Designing an antibody against a VbhA family antitoxin

A glutamate sits at the very end of a helix on our target, and in the starting model three consecutive antibody residues close around it. The target is an antitoxin VbhA family protein from Microbacterium invictum, and the binder is an antibody Fv. All the structures and binding effects we discuss come from computation, with none measured in a laboratory.

Here is the target: MALVNWSGRRGVVVTITEQRAKQVEAAIHSAEIEGLTVTSATRADADSYVAGTIDSAELLDRVRSRYGLT

Here is the starting antibody: VH: QVQLKESGPGLVAPSQSLSITCTVSGFSLTSVAINWVRQPPEKGLEWLGMISVRGITLYNSALKSRLSITKDNSKSQVFLKMNSLQTDDTARYYCAMIRRLRGFAYWGQGTLVTVSA VL: NIMMTQSPSSLAVSAGEKVTMSCKSSQSLTNSYTGKKYLAWYQQKPGQSPKLLIYWGSNRASGVPDRFTGSGSGTDFTLTINSVQTEDLAVYYCHQLYDLHTFGGGTKLEIK

The two are predicted to dock like this:
């Protein structure tokens, strides 16, 4: 049985956790293009987001504050 | 094609400040991040800090209070300032370029800075 | 604050011999989101700037001879030179780029 994921992508069902992990991966690739490492503190925030403990807005606020991106 | 070149004062007295310029050619500073690394004579490599494409700075925590990295994109120059120099700050100072966190693929020749009374 | 430990601090071998050297980190250098191993190796010949040999644990940088092989995962990494050449006389450094940047203390390779 094929299910449509909540992001609107066809053909593969992913959990919210898997979807968030893929979003974090994409964000890390963007940071790497900037020449930035993903610090231990940022990794912990990303883990919280993937686990569902914080939402994307809270993750972004923490990351922006840490890197001085207001 | 890609070249990085450090220019610094050579000799500096203790307690003074160090200013070094890294001039970059072959890439725009709006597309690459620049890192500073030093090497004392006969010793290993120590990362000092970096400035990202967008101008975000990160520093070695042990040295953060004494370091400032800035850049001028239009002049293709990155600037390292280090305050309160001591004799153990004597080193060859390098700038190095990184893309996609693949490691430092391009290095300048380095400039020797000697801190001596 | 990732510490990097290299061993041995120095070694000497004859040309044609196989050399291995170790780099250990105080924590894993694998990012589970990307699958990458944020570990690089450099060669620094006397009087020269460092030269990138290996990135992401095992990828050879452009122009690096096949005799150089990076391996390992987690906290334990190895640089292997399969058949050492006389021009391989250098100090070799590992470098973590998982959380900021830290270099190992270096392994000096001499050719007998």
């Amino acid at each position: 049985m094929a299910l449509v994921n909540w992001s609107g992508r066809r053909g593969v069902v992913v959990t919210i956790t898997e979807q968030r992990a893929k979003q974090v991966e994409a964000a890390i690739h963007s940071a790497e293009i900037e020449g930035l490492t993903v610090t231990s503190a940022t990794r912990a925030d990303a883990d919280s987001y993937v686990a569902g403990t914080i939402d994307s807005a809270e993750l972004l606020d923490r990351v922006r504050s840490r890197y001085g991106l207001t | 094609q890609v070249q990085l070149k450090e220019s610094g004062p050579g000799l500096v007295a203790p307690s003074q400040s160090l200013s070094i310029t890294c001039t970059v050619s072959g890439f725009s500073l709006t597309s690459v991040a620049i890192n500073w690394v030093r090497q004392p004579p006969e010793k290993g490599l120590e990362w000092l800090g970096m400035i990202s494409v967008r101008g975000i700075t990160l520093y070695n925590s042990a040295l953060k209070s004494r370091l400032s990295i800035t850049k001028d994109n239009s002049k293709s120059q990155v600037f390292l300032k280090m305050n309160s120099l001591q004799t153990d700050d004597t080193a060859r100072y390098y700038c190095a370029m990184i893309r996609r966190l693949r490691g430092f693929a391009y290095w300048g020749q380095g400039t020797l800075v000697t801190v001596s009374a | 604050n990732i510490m990097m430990t290299q061993s041995p601090s120095s070694l000497a071998v004859s040309a044609g011999e196989k050399v291995t050297m170790s780099c250990k980190s105080s924590q894993s250098l694998t990012n589970s989101y990307t699958g990458k191993k944020y570990l690089a190796w450099y060669q620094q010949k006397p009087g020269q700037s460092p030269k990138l040999l290996i990135y992401w644990g095992s990828n050879r940088a452009s122009g690096v001879p096949d005799r150089f092989t990076g391996s390992g995962s987690g906290t334990d990494f190895t640089l292997t030179i399969n058949s050492v050449q006389t021009e391989d006389l250098a100090v070799y450094y590992c470098h973590q780029l998982y959380d900021l940047h830290t270099f190992g203390g270096g392994t000096k390779l001499e050719i007998k």

HC and LC mark the antibody's heavy and light chains, each numbered sequentially rather than by an antibody scheme. Our glutamate is target E34, held by HC S52, V53 and R54 of CDR-H2. Nearby, LC K36 and Y38 engage target E32, and both chains meet the target loop from G35 to T39. LC Y33 lies against the target's helices. Each variant is compared with the parent sequence, meaning the best design so far.

1. HC S52V + LC Y33E + LC K36V underperforms badly in silico. The model cannot place this variant reliably, so we have only the old contacts to reason from. HC S52 hydrogen-bonds to target E34, LC K36 forms a salt bridge with target E32, and LC Y33 covers a largely nonpolar patch while bonding to target D47. Valine can make neither polar contact, and glutamate probably suits that patch poorly.

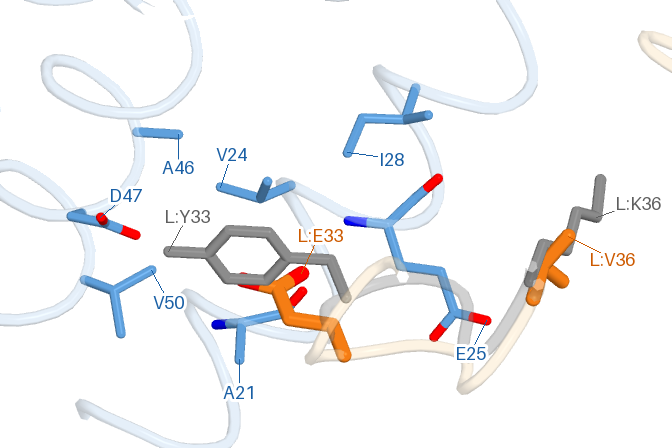
LC Y33E + LC K36V is overlaid on the parent's pose near target V24, I28 and D47, with old side chains gray, new ones orange and target residues blue. In every panel, a dashed line is a polar contact in that particular model; the text follows the consensus of the predictions, so the two can differ.

2. HC R100G + LC T30V + LC L100D is predicted to improve binding. In CDR-L3, LC D100 keeps the backbone hydrogen bond to target T37 and adds one through its side chain. HC G100 preserves a backbone bond to target E32, while LC V30 gives up only a glancing contact with target R43. The extra bond may contribute, but we cannot separate the substitutions. All three enter the parent sequence.

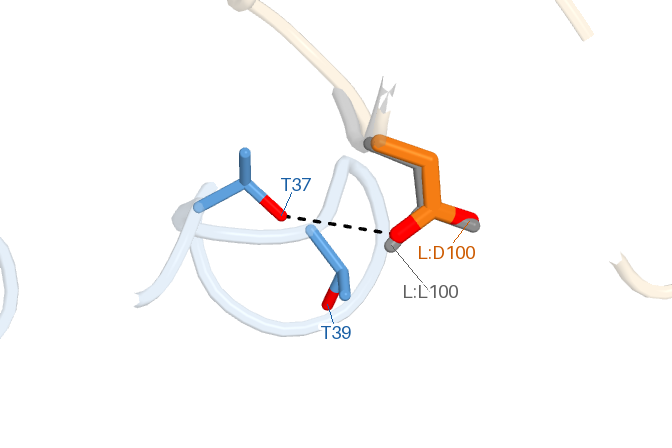
LC L100D is shown beside target T37 and T39.

3. HC L101A + LC Y33K is computed to be unfavorable. In CDR-H3, leucine spans target E32, G35, L36 and T37, whereas alanine reaches only E32. LC K33 pairs with target D47 and touches E25, but abandons the ring's contacts with A21, V24, I28, A46 and V50. Lost packing seems to outweigh the new polar contacts, and the parent sequence stays.

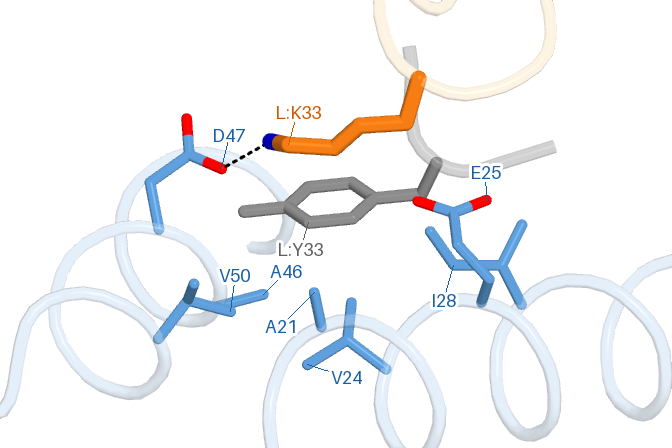
LC Y33K appears among target V24, E25, I28, D47 and V50.

4. HC L58Q + LC D100L outperforms the parent sequence in silico. HC Q58 leaves target Y67 but still rests on L36, and its amide bonds to the backbone of T37, plausibly a good fit for a loop with exposed peptide groups. The restored LC L100 trades its side-chain bond for packing against target T39, so aspartate is evidently not essential there. Although HC G100 loses its bond to target E32, we carry both substitutions forward.

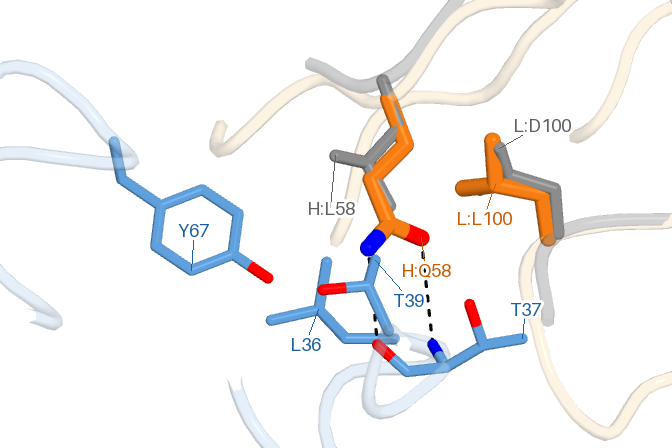
HC L58Q + LC D100L is shown with target L36, T37, T39 and Y67.

5. HC A33Y + HC G100H is expected to hurt binding severely. The original small residues only graze the target, HC A33 at E34 and G35, and HC G100 at E32. Two rings may crowd this end of the helix, though with no dependable model of the complex, that remains a guess. We keep neither.

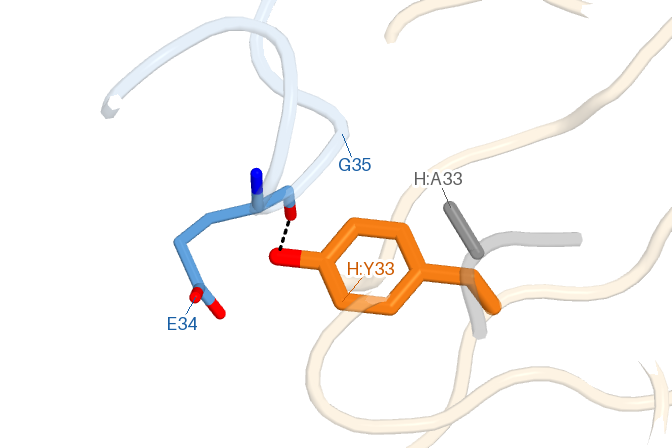
HC A33Y appears beside target E34 and G35.

6. For HC V53W + HC G100A, the prediction is impaired binding. HC A100 recovers the backbone bond to target E32. HC W53 contacts target I33 and E34 but loses valine's backbone-to-backbone bond with E34, perhaps because its bulk displaces CDR-H2. The parent sequence stands.

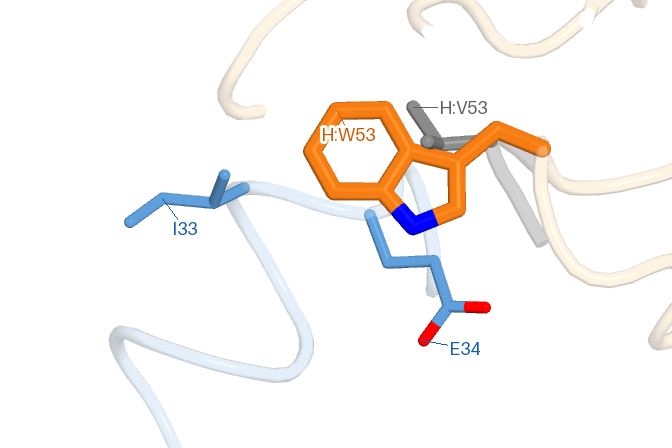
HC V53W is shown next to target I33 and E34.

7. HC Q58L + LC S32E + LC Y98E is computed to be strongly unfavorable. LC E98 does form a salt bridge with target R43. However, LC E32 brings a negative charge close to target D47, and HC L58 exchanges the bond to target T37 for its old contact with Y67. Repulsion and the missing bond are both plausible costs, and we set the variant aside.

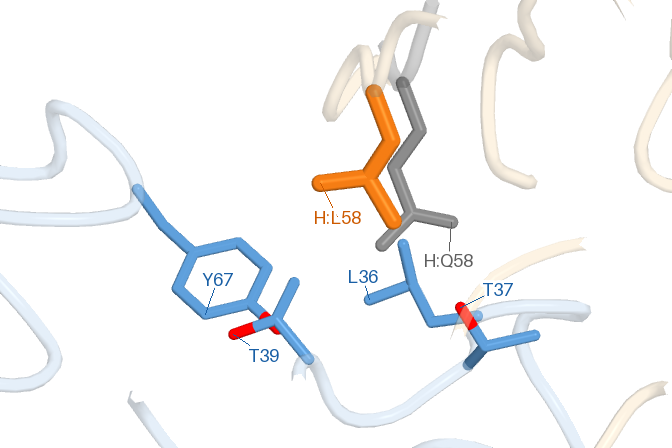
HC Q58L appears with target L36, T37, T39 and Y67.

8. HC V53I + LC Y98I is expected to help binding. HC I53 retains valine's contacts with target E34 and gains another hydrogen bond to it from the backbone. LC I98 bonds to target R43 through its backbone and also packs against it, a reminder that arginine offers a hydrocarbon stem as well as a charge. Either could account for the gain, and both join the parent sequence.

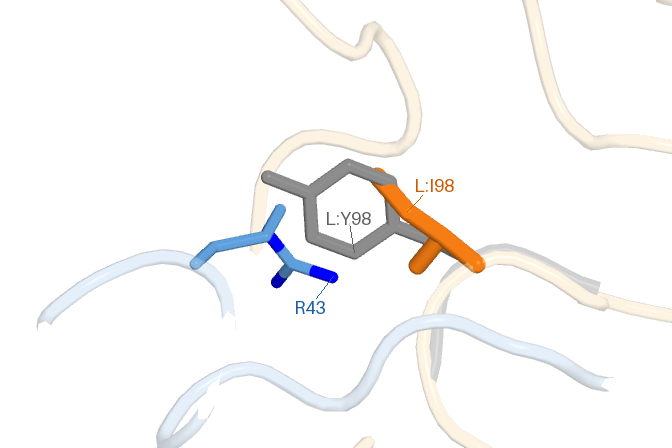
LC Y98I is shown beside target R43.

9. With LC I98P + LC L100F, the design underperforms by a wide margin in silico. LC F100 makes the same contacts as leucine, but LC P98 loses both the bond and the packing with target R43. Proline lacks an amide hydrogen and constrains the loop, making it the likelier cause. Neither is retained.

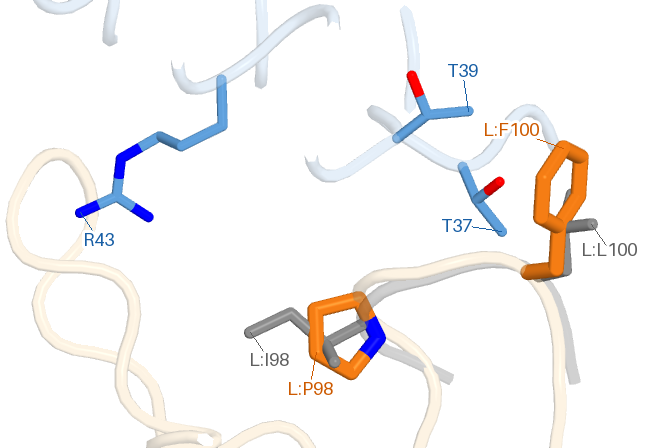
LC I98P + LC L100F appears near target T37, T39 and R43.

10. LC Y38M + LC I98W + LC D99Q is predicted to impair binding greatly. Hydrogen bonds disappear at each position: from LC 38 to target E32, from LC 98 to R43, and from LC 99 to S40. The new tryptophan and glutamine both lean on target R43, which apparently cannot compensate, and LC Y33 loses part of its helical patch. We stay with the parent sequence.

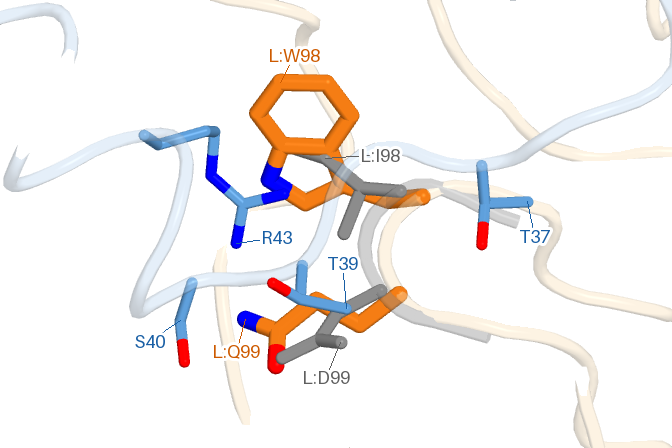
LC D99Q + LC I98W is shown with target T39, S40 and R43.

11. HC S52L + LC L97N + LC D99E comes out highly unfavorable in the computation. No trustworthy arrangement emerges, so the new contacts are unknown. Leucine cannot reproduce serine's bond to target E34, and the longer glutamate may misplace the carboxylate that meets target S40. LC L97 only brushes target T37 to begin with. Nothing carries forward.

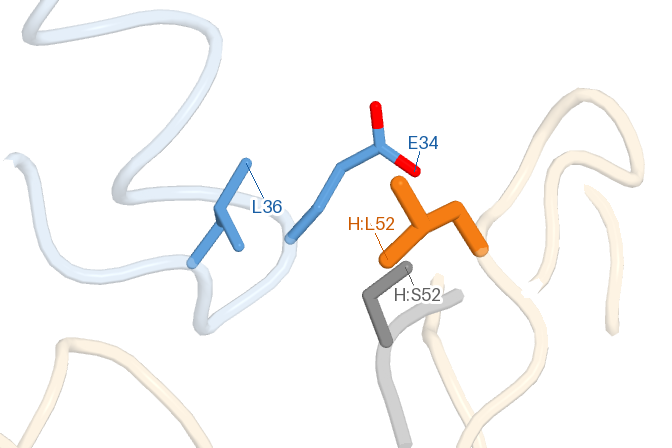
HC S52L appears beside target E34 and L36.

12. HC G100S + LC Y33R + LC L97G is expected to hurt binding substantially. LC R33 forms salt bridges with target E25 and D47, yet leaves A21, V24, I28 and V50. As with lysine, charge seems a poor replacement for the ring. The other two positions have little direct contact before or after, though HC I53 loses a bond to target E34 and HC L101 withdraws from G35 and L36. The parent sequence is unchanged.

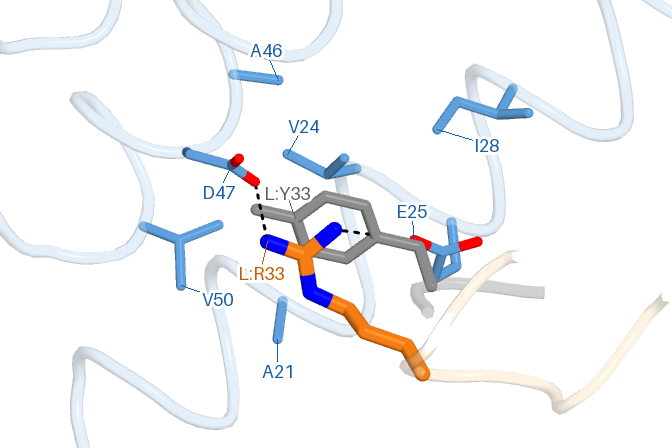
LC Y33R is shown among target V24, E25, I28 and D47.

13. HC R54Y + LC Y33M markedly underperforms in silico. HC Y54 still touches target E34, but without arginine's salt bridge or backbone bond. LC M33 reaches only target A21, suggesting that a flexible nonpolar chain cannot stand in for tyrosine. With two regions disturbed we cannot apportion the loss, and both substitutions are dropped.

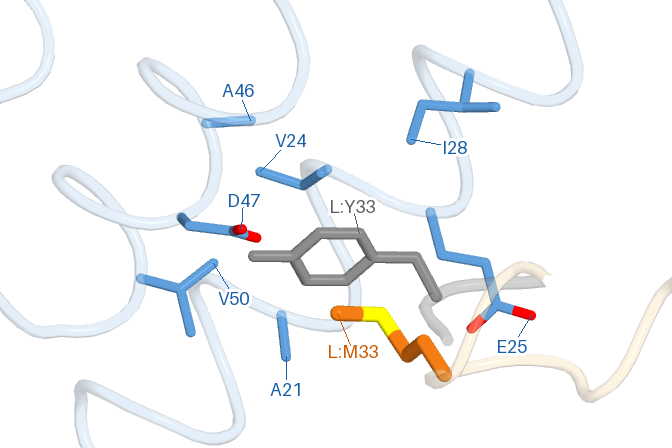
LC Y33M appears near target A21, V24, I28 and D47.

14. For HC S52Y + HC G100N, binding is predicted to be sharply impaired. The variant's placement is too uncertain to yield contacts. HC S52 normally sits against target E34 and L36, where tyrosine may not fit, and asparagine may restrict the turn available to HC G100. We adopt neither.

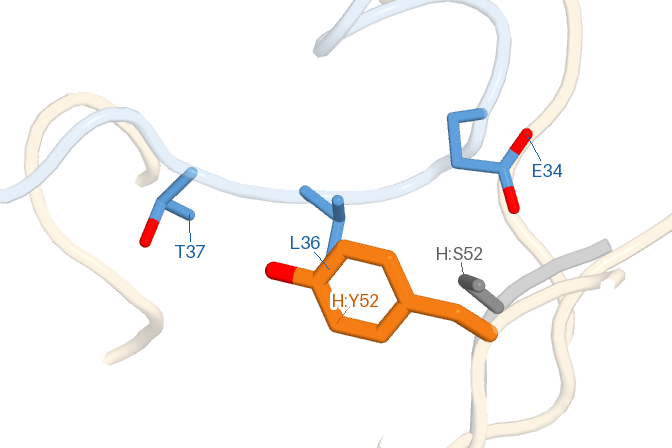
HC S52Y is overlaid on the parent's pose beside target E34, L36 and T37.

15. LC Y38K + LC D99M is computed to be very unfavorable. LC K38 gains a salt bridge with target E32, but LC K36 loses its own, so the acid merely changes partners. LC M99 rests on target T39 and S40 without aspartate's hydrogen bonds, and LC I98 stops packing against R43. These losses probably add up, and the parent sequence remains.

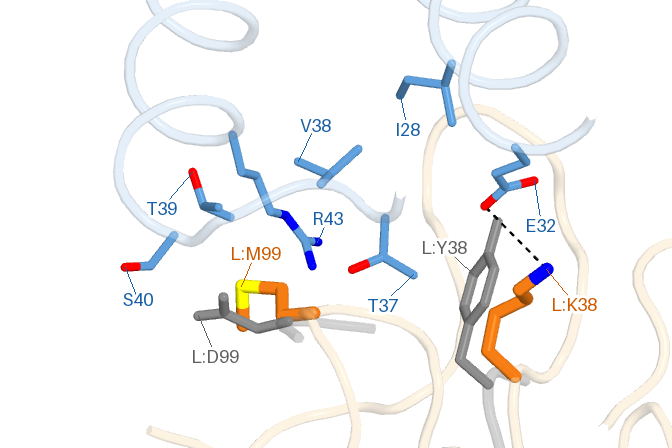
LC D99M + LC Y38K is shown with target E32, T39, S40 and R43.

The best design overall is therefore variant 8, which differs from the start by HC V53I + HC L58Q + HC R100G + LC T30V + LC Y98I. It far outperforms the starting antibody in silico, with moderate confidence in its modelled interface.

Its sequence is: VH: QVQLKESGPGLVAPSQSLSITCTVSGFSLTSVAINWVRQPPEKGLEWLGMISIRGITQYNSALKSRLSITKDNSKSQVFLKMNSLQTDDTARYYCAMIRGLRGFAYWGQGTLVTVSA VL: NIMMTQSPSSLAVSAGEKVTMSCKSSQSLVNSYTGKKYLAWYQQKPGQSPKLLIYWGSNRASGVPDRFTGSGSGTDFTLTINSVQTEDLAVYYCHQLIDLHTFGGGTKLEIK

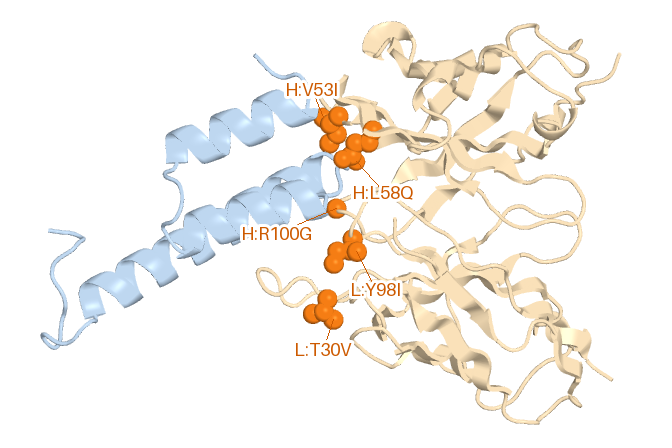
The whole final complex shows the target in pale blue and the antibody in pale orange, with side chains that differ from the start as orange spheres.

So what does this target want? Around target E34, the predictions favor a small hydrogen-bonding serine at HC 52, a branched aliphatic residue at HC 53 and arginine at HC 54. Along the target loop they favor glutamine at HC 58 and leucine at HC 101. On the helices they favor LC Y33 for the nonpolar patch and target D47, LC K36 and Y38 for target E32, LC I98 for target R43, and LC D99 for target S40.

Because the substitutions come in groups, the cautions are inferences. The predictions argue against bulk at HC 33 and HC 52, tryptophan at HC 53, proline at LC 98 and an acid beside target D47. They also discourage giving up broad packing or established hydrogen bonds for a new salt bridge.